Q: A tryptophan near the start of the target's chain stands out from a helical surface rich in leucine and methionine. The protein is an HTH marR-type domain-containing protein from an unclassified Novosphingobium, possibly just one domain of it, and its partner is an 88-residue minibinder.

Target: MFGEPAWDMLLELFVMRMQGSRVRIKNACIAASVPATTALRWIGLLEEHGLIIRSDDTVDHRVRWIELTDQAFHTMYDLLLEQALNDRAAAAADEPGERARSSAGGRR

Starting binder: SLLAFFLKYYENGGRVSEEEFREKAAEIDRVLDRIEEIAERSGNAEGFYRNPENLDLFEALEARFRANGLEPSPVFQRMLERMRRALQ

Computed backbone of the complex, before any changes:
Amino acid sequence: MFGEPAWDMLLELFVMRMQGSRVRIKNACIAASVPATTALRWIGLLEEHGLIIRSDDTVDHRVRWIELTDQAFHTMYDLLLEQALNDRAAAAADEPGERARSSAGGRR
Amino acid sequence: SLLAFFLKYYENGGRVSEEEFREKAAEIDRVLDRIEEIAERSGNAEGFYRNPENLDLFEALEARFRANGLEPSPVFQRMLERMRRALQ
């Protein structure tokens, strides 16, 4: 699950946008924790799906930025918020019955 | 995979079956833990917690929790409290 390079990159971009920070493509590749050529391939795929955009810096044109599209950012935000609400609703239902919270594979 | 689920969620405008969402719920919940961890390890946690747009969004969500008689998760509460302290 956490081993997917594209998801790791999206999550990094999500957090950086929430921090008000712009992300250089070089740093997004590092966050994916894979070789740069592999990370660039995933960037292309994400761009094709409309999840990210790339741009050149207006001051130093050797700097290239990457960011989530507005649609991708809001969709990811909505997913996380909806889960937070649903998780608390399940807990409030006092459901010790048969379905304890699913085992999430925890840390080892 | 969570990416595949997200792509489906994204392409369907946020609409997936309740069963499908429930199957991913634990993975999605752990994303909140990961977000907090990334913000801390970025070296710029202040940028995350001092962003007033983030506080506005989190307070709107808290209001929705309370309007529905629910308590927010411990991770959510911890992040919101830190945002409040950072901006006040």
């Amino acid at each position: 699950m956490f081993g997917e390079p594209a998801w790791d990159m999206l999550l990094e971009l999500f957090v950086m946008r929430m921090q008000g920070s712009r992300v250089r493509i070089k740093n997004a590749c590092i966050a994916a924790s894979v070789p740069a050529t592999t990370a660039l391939r995933w960037i292309g795929l994400l761009e094709e799906h409309g999840l990210i955009i790339r741009s050149d810096d207006t001051v130093d044109h050797r700097v290239r930025w990457i960011e989530l599209t507005d649609q991708a950012f809001h969709t990811m935000y909505d997913l996380l918020l909806e889960q937070a609400l649903n998780d608390r609703a399940a807990a409030a239902a006092d459901e010790p019955g048969e379905r304890a919270r699913s085992s999430a594979g925890g840390r080892r | 995979s969570l990416l595949a689920f997200f792509l489906k969620y994204y392409e369907n405008g946020g609409r997936v079956s309740e069963e499908e969402f429930r199957e991913k719920a634990a993975e999605i919940d752990r994303v909140l833990d990961r977000i907090e961890e990334i913000a801390e390890r970025s070296g710029n946690a202040e940028g995350f917690y001092r962003n007033p747009e983030n506080l506005d969004l989190f307070e709107a969500l808290e209001a929705r929790f309370r309007a529905n008689g629910l308590e927010p998760s411990p991770v959510f509460q911890r992040m919101l409290e830190r945002m409040r302290r950072a901006l006040q």

How are changes to the binder judged?

A: Each round is compared with the parent sequence, the best design so far. All structures and binding effects are predictions from modelled interfaces, not measurements.

Q: What does F5->H do?

A: It ranks worse. F5, in the binder's first helix, only grazes target L79, yet with histidine the model cannot place the binder reliably. So faint a contact hardly explains the loss. F5 stays.

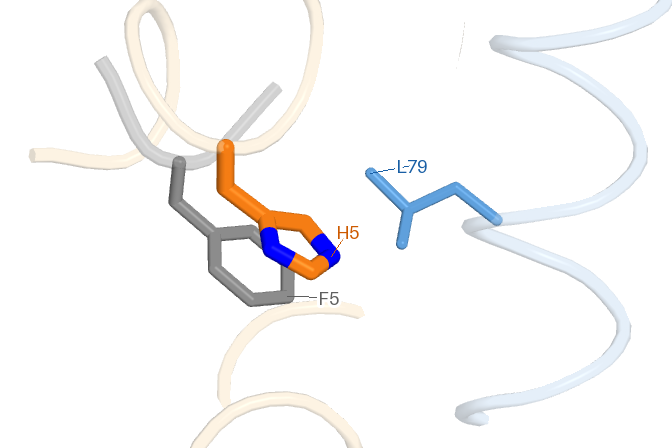
F5->H near target L79, laid onto the parent's pose, with the old side chain gray, the new one orange and target residues blue. Dashes in these pictures mark polar contacts in a single prediction; the text goes by what most predictions agree on, which may be fewer bonds.

Q: And Y10->I + N54->F?

A: Together they are a large predicted loss, and are dropped. Y10, in helix 1, lies against target L51, Q71, A72 and T75, hydrogen-bonding to Q71 and the G50 backbone. N54, in helix 4, bonds to the target's M18 backbone. Neither replacement side chain can make such bonds, which may be why no dependable pose emerges, but this round cannot divide the blame.

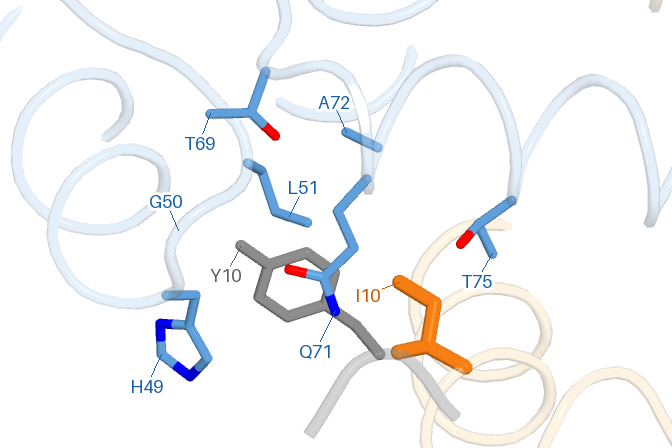
Y10->I beside target G50, L51, Q71, A72 and T75.

Q: How does F6->L + Y9->I fare?

A: It ranks far worse, with the binder's position uncertain. In the parent sequence, F6 nestles among target W7, L10, L51, T75 and M76, while Y9 covers target T75 and L79. The replacements are hydrophobic but smaller, so broad rings may be needed at one or both of these helix 1 positions.

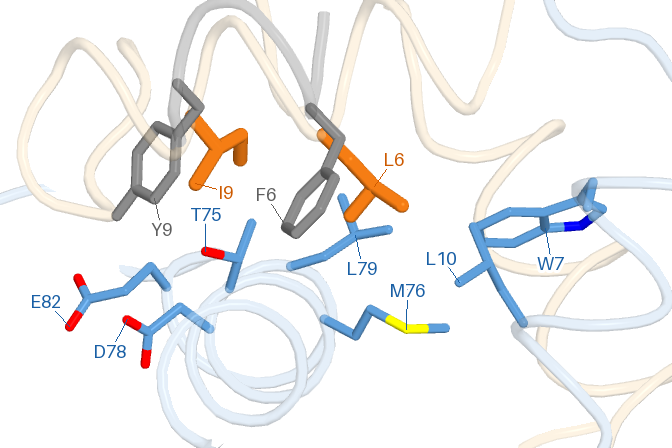
F6->L + Y9->I with target W7, L10, T75, M76 and L79.

Q: What about L2->F?

A: The modelled interface improves. Near the start of helix 1, leucine meets only target W7, whereas phenylalanine also reaches target L79 and L80. Binder F5 and F6 now lean on L79 too, as I28 leaves it. The larger ring seems to bridge neighboring hydrophobic patches, and it joins the parent sequence.

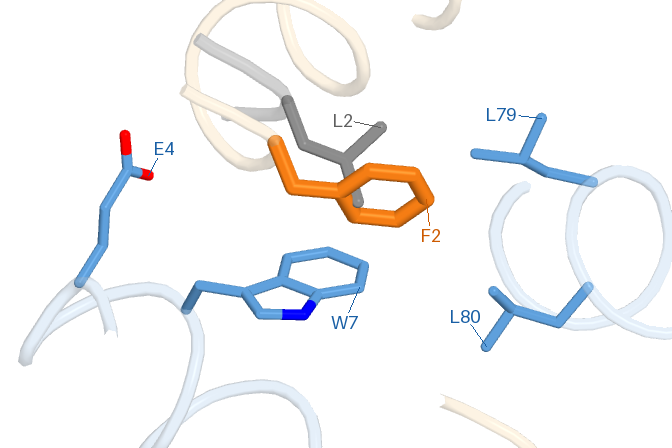
L2->F among target E4, W7, L79 and L80.

Q: What comes of E36->D + F65->Y?

A: A predicted gain, so both are carried forward. Position 36, in helix 2, has no lasting partner on the target before or after. In helix 4, F65 rests on target L85, and tyrosine adds target R88. A ring with a polar tip could suit that mixed surface, though neither change is tested alone.

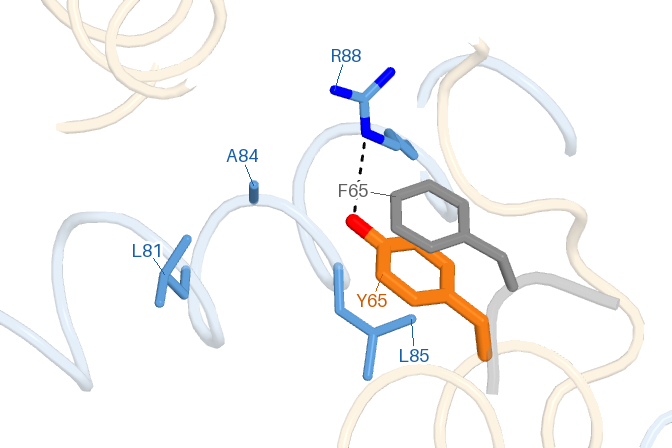
F65->Y near target L81, A84, L85 and R88.

Q: Then F2->Y + F6->E?

A: The binder is much less likely to bind, by the model, and finds no clear placement. Binder F2 sits against target W7 and L79, and F6 fills the adjoining hydrophobic hollow. Burying a charge there is probably costly, although the added hydroxyl at position 2 may contribute. Both phenylalanines remain.

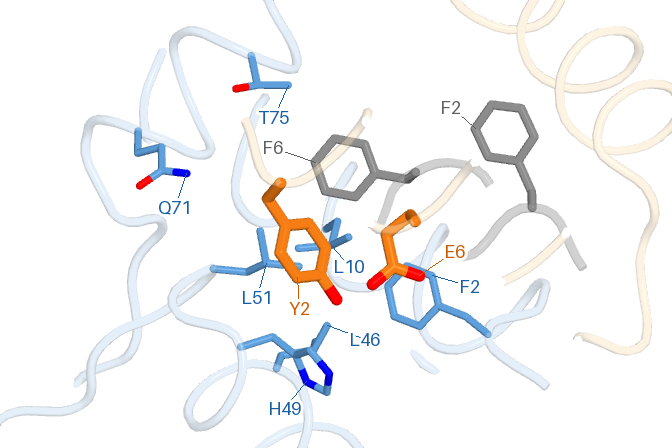
F2->Y + F6->E with target L10, L46, H49, L51 and T75.

Q: What happens with L61->K?

A: It is predicted to be tolerated, ranking about level. In helix 4, L61 touches target L81 and E82, while lysine forms a salt bridge with E82 instead. The charge pairing apparently offsets the lost packing, and the parent sequence keeps leucine.

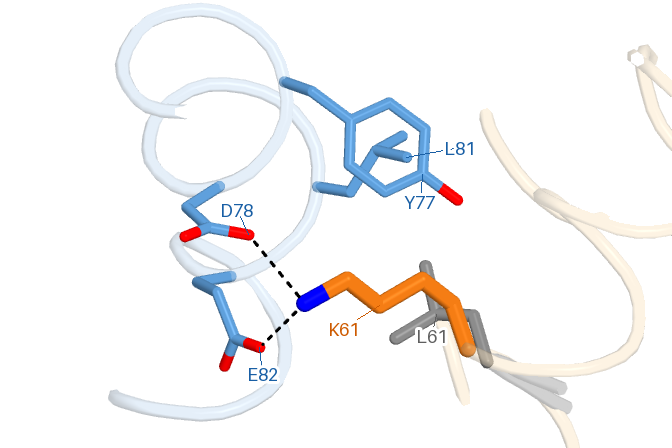
L61->K near target Y77, D78, L81 and E82.

Q: How about Y10->F + S42->T?

A: The modelled interface deteriorates sharply, and neither is kept. Phenylalanine preserves the ring's contacts but loses the hydrogen bonds to target G50 and Q71. Threonine, in the loop after helix 2, retains serine's contact with target M16 and bond to target Q19. The missing hydroxyl is the likelier cause, though it is not isolated.

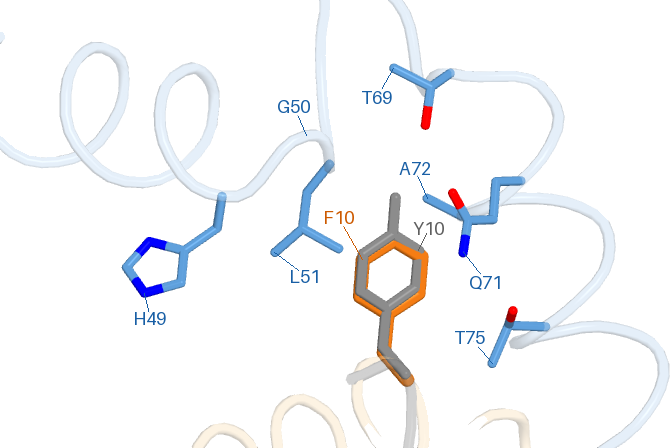
Y10->F beside target G50, L51, Q71, A72 and T75.

Q: And A45->Y?

A: It ranks far worse, so alanine stays. A45, in helix 3, just brushes target Q19, and tyrosine finds no consistent partner. The contacts don't explain so large a drop, but a bulky ring might disturb the binder's own packing.

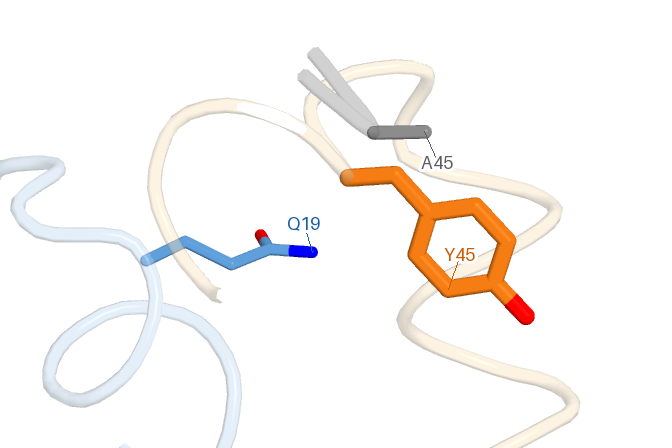
A45->Y near target Q19.

Q: What does F6->N do?

A: It is predicted to be severely damaging. The ring's contacts with target W7, L10, L51, T75, M76 and L79 give way to an unresolved pose. This lone change shows that position 6 matters in itself. With the leucine and glutamate variants, it suggests that the hollow needs both bulk and hydrophobicity. F6 is retained.

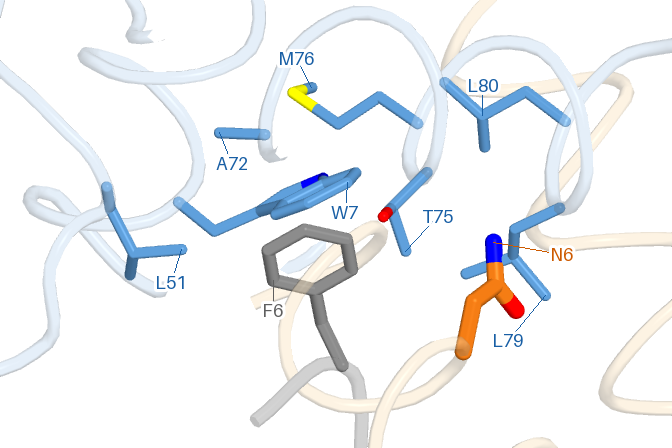
F6->N, laid onto the parent's pose, among target W7, L51, T75, M76 and L79.

Q: Where does A45->F + L61->I land?

A: It ranks far below the parent sequence. Phenylalanine gives up alanine's light touch on target Q19, while isoleucine keeps target L81 and E82 and adds L85. New polar links elsewhere, from binder R22 to target D87 and binder N44 to target S21, bring no rescue. The earlier tyrosine result makes a ring at position 45 the main suspect.

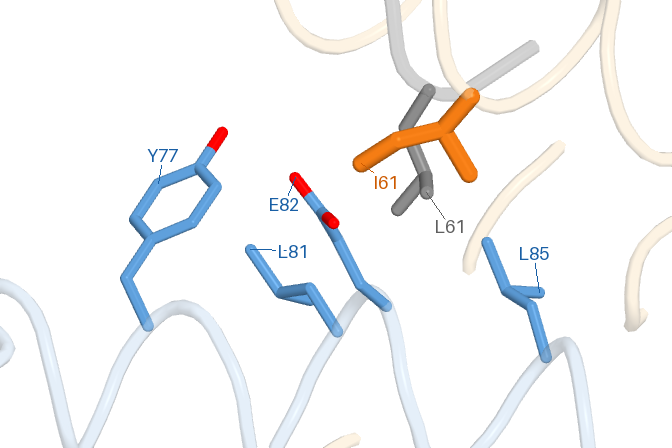
L61->I with target Y77, L81, E82 and L85.

Q: What about F48->W?

A: This is a predicted loss. F48, in helix 3, lies across target M18 and Q19, and tryptophan trades Q19 for target F14. The binder moves, and its Y10 loses target A72 and the bond to G50, although its Y9 gains target D78. The larger ring seems to unsettle distant contacts, so F48 stays.

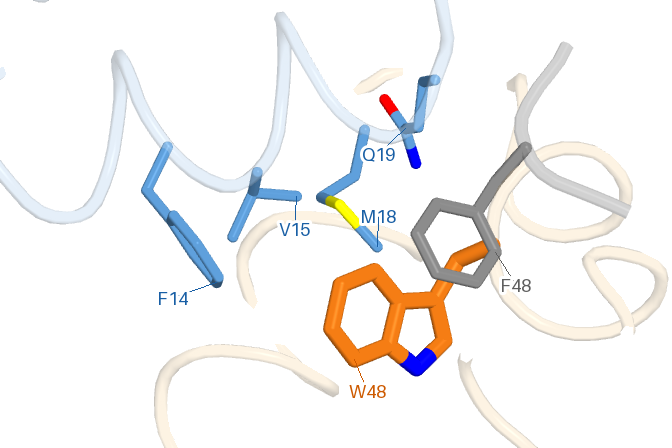
F48->W beside target F14, V15, M18 and Q19.

Q: And R34->E?

A: The model makes it less likely to bind. R34, in helix 2, touches target F2 and L11 and forms a salt bridge with target D8. Glutamate keeps only the L11 contact and puts a negative charge near D8. Attraction turning into repulsion plausibly explains the result, and arginine remains.

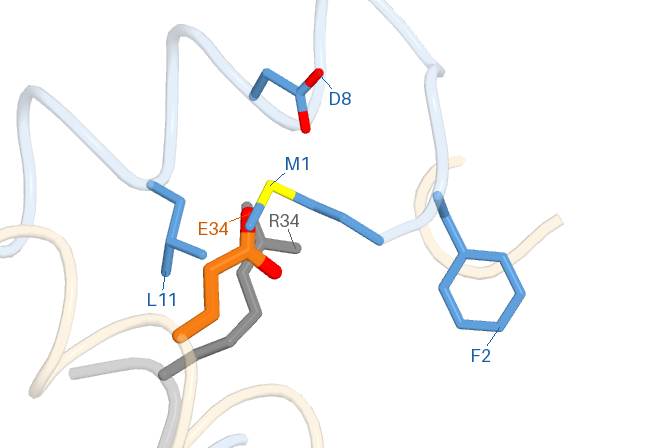
R34->E near target F2, D8 and L11.

Q: How does I28->H + R34->W do?

A: It ranks far worse, with no trustworthy pose, and is discarded. I28, also in helix 2, normally rests against target L79 and L80, a greasy spot for a polar histidine. Tryptophan cannot replace arginine's salt bridge to target D8. Either change, or both, could be responsible.

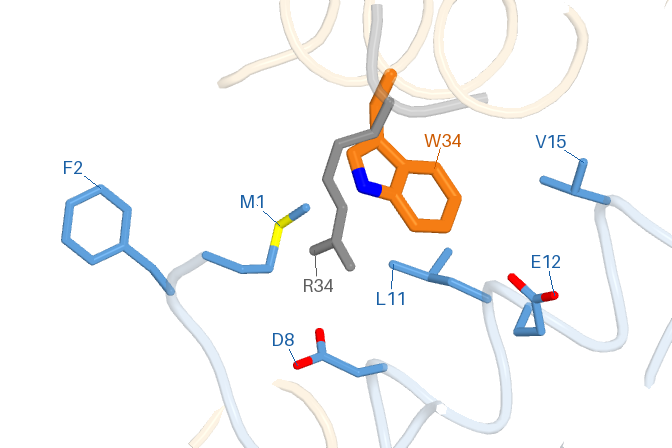
R34->W with target F2, D8, L11, E12 and V15.

Q: Then D29->W + R64->Y?

A: The predicted loss is large. D29, in helix 2, has no stable partner, and tryptophan merely skims target Q83. In helix 4, tyrosine forfeits R64's salt bridge to target E82 and most of its contact with target L85. Binder F6 also loses target L51 and L79. The rings seem to offer little in return, though their effects are inseparable, and neither is adopted.

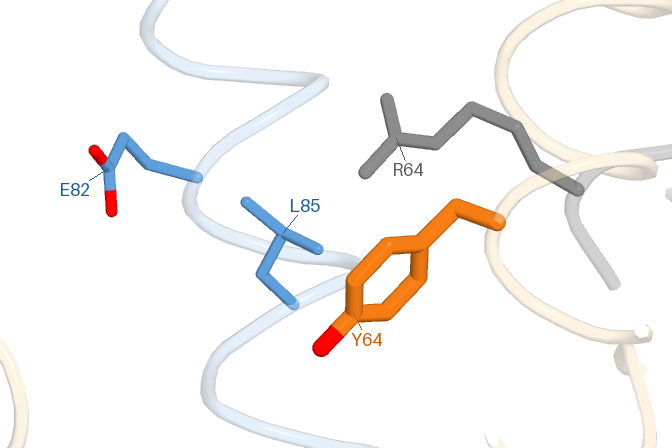
R64->Y near target E82 and L85.

Q: What follows from A39->P + G69->E?

A: The modelled interface deteriorates, so both are left behind. Late in helix 2, A39 makes a backbone hydrogen bond to target Q19, which vanishes with proline. Loop residue G69 grazes target R99, and glutamate engages nothing consistently. The binder resettles, with its S42 losing Q19, I35 losing target V15 and I38 losing target L11. Proline may distort the helix, but it is not tested alone.

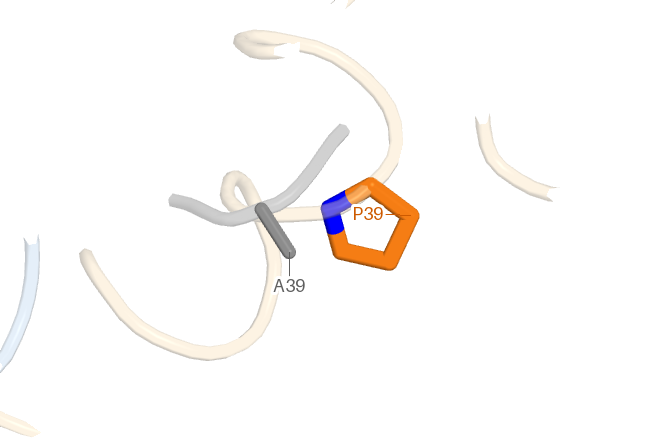
A39->P, with the old binder laid onto the new pose and no target residue close enough to draw.

Q: And R66->F + N68->S?

A: They rank worse and are not kept. Both lie in helix 4, where position 66 has no regular target contact in either form and serine loses N68's faint touch on target L85. These contacts leave the result unexplained.

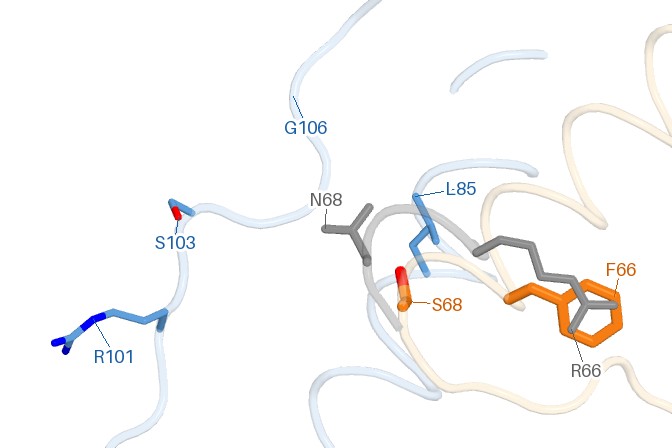
R66->F + N68->S with target L85, R101, S103 and G106.

Q: What does Y10->I do by itself?

A: It is predicted to be very damaging. Of tyrosine's partners, isoleucine keeps only target T75, and the bonds to target G50 and Q71 disappear. The binder slides, separating its F48 from target Q19 and breaking its N54 bond to target M18. So this change causes a large loss even without N54->F. With the phenylalanine variant, it suggests a need for the whole tyrosine, which stays.

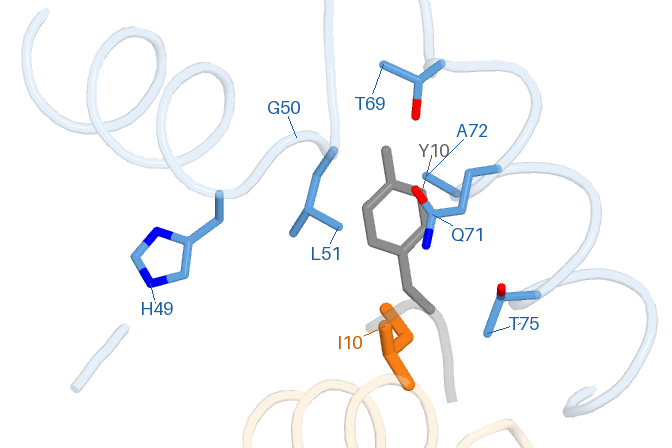
Y10->I beside target G50, L51, Q71, A72 and T75.

Q: What about L3->F + F58->Y?

A: The pair is predicted to be advantageous, and both enter the parent sequence. In helix 1, F3 keeps leucine's backbone bond to target E4 and adds contacts with target L10, L46 and L51. In helix 4, Y58 loses phenylalanine's slight contact with target M18. Elsewhere, binder Y9 gains a hydrogen bond to target E82, while F6 lets go of target L51 and L79. Better filling by F3 is the likely explanation, though the pairing leaves that unproven.

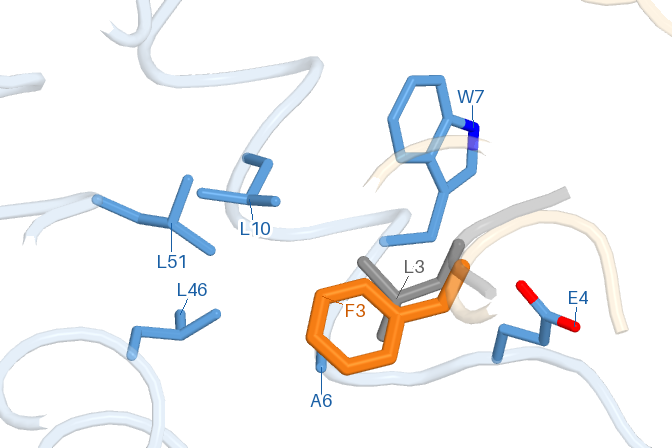
L3->F among target E4, W7, L10, L46 and L51.

Q: Which design is best overall?

A: The one with L2->F + L3->F + E36->D + F58->Y + F65->Y. It ranks far better than the start, and its modelled interface is confident.

Final binder: SFFAFFLKYYENGGRVSEEEFREKAAEIDRVLDRIDEIAERSGNAEGFYRNPENLDLYEALEARYRANGLEPSPVFQRMLERMRRALQ

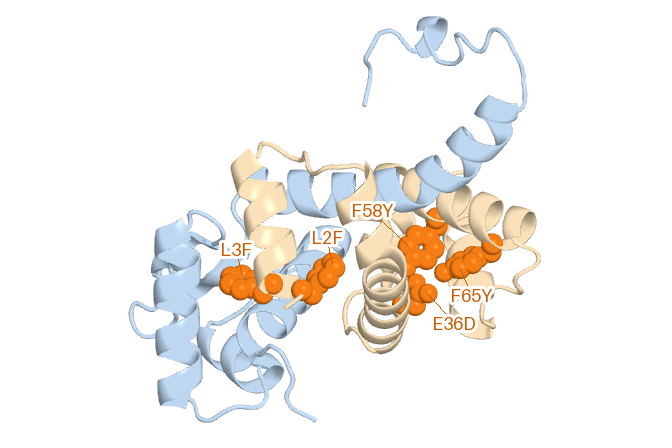
The final complex, with the target pale blue, the binder pale orange and side chains that differ from the start as orange spheres.

Q: So what does this target want from a binder?

A: The predictions favor an aromatic first helix. Binder F2, F3 and F6 cover the hydrophobic surface around target W7, L10, L46, L51, M76 and L79, with F5 and Y9 alongside. Y10 supplies both a ring and hydrogen bonds to target G50 and Q71.

Along binder helix 2, aliphatic I28, V31, L32, I35 and I38 meet target L11, V15, L79 and L80. Arginine is favored over glutamate at binder position 34, although its salt bridge is absent from the final model. Binder S42, N44, N51 and N54 offer hydrogen bonds around target M18 and Q19, where binder F48 fits better than tryptophan. In helix 4, position 61 accepts leucine or lysine, and R64 ends up paired with target D87.

The predictions argue against small or polar residues at binder position 6, replacing Y10, large rings at position 45 and a negative charge facing target D8. Proline at position 39 is also suspect.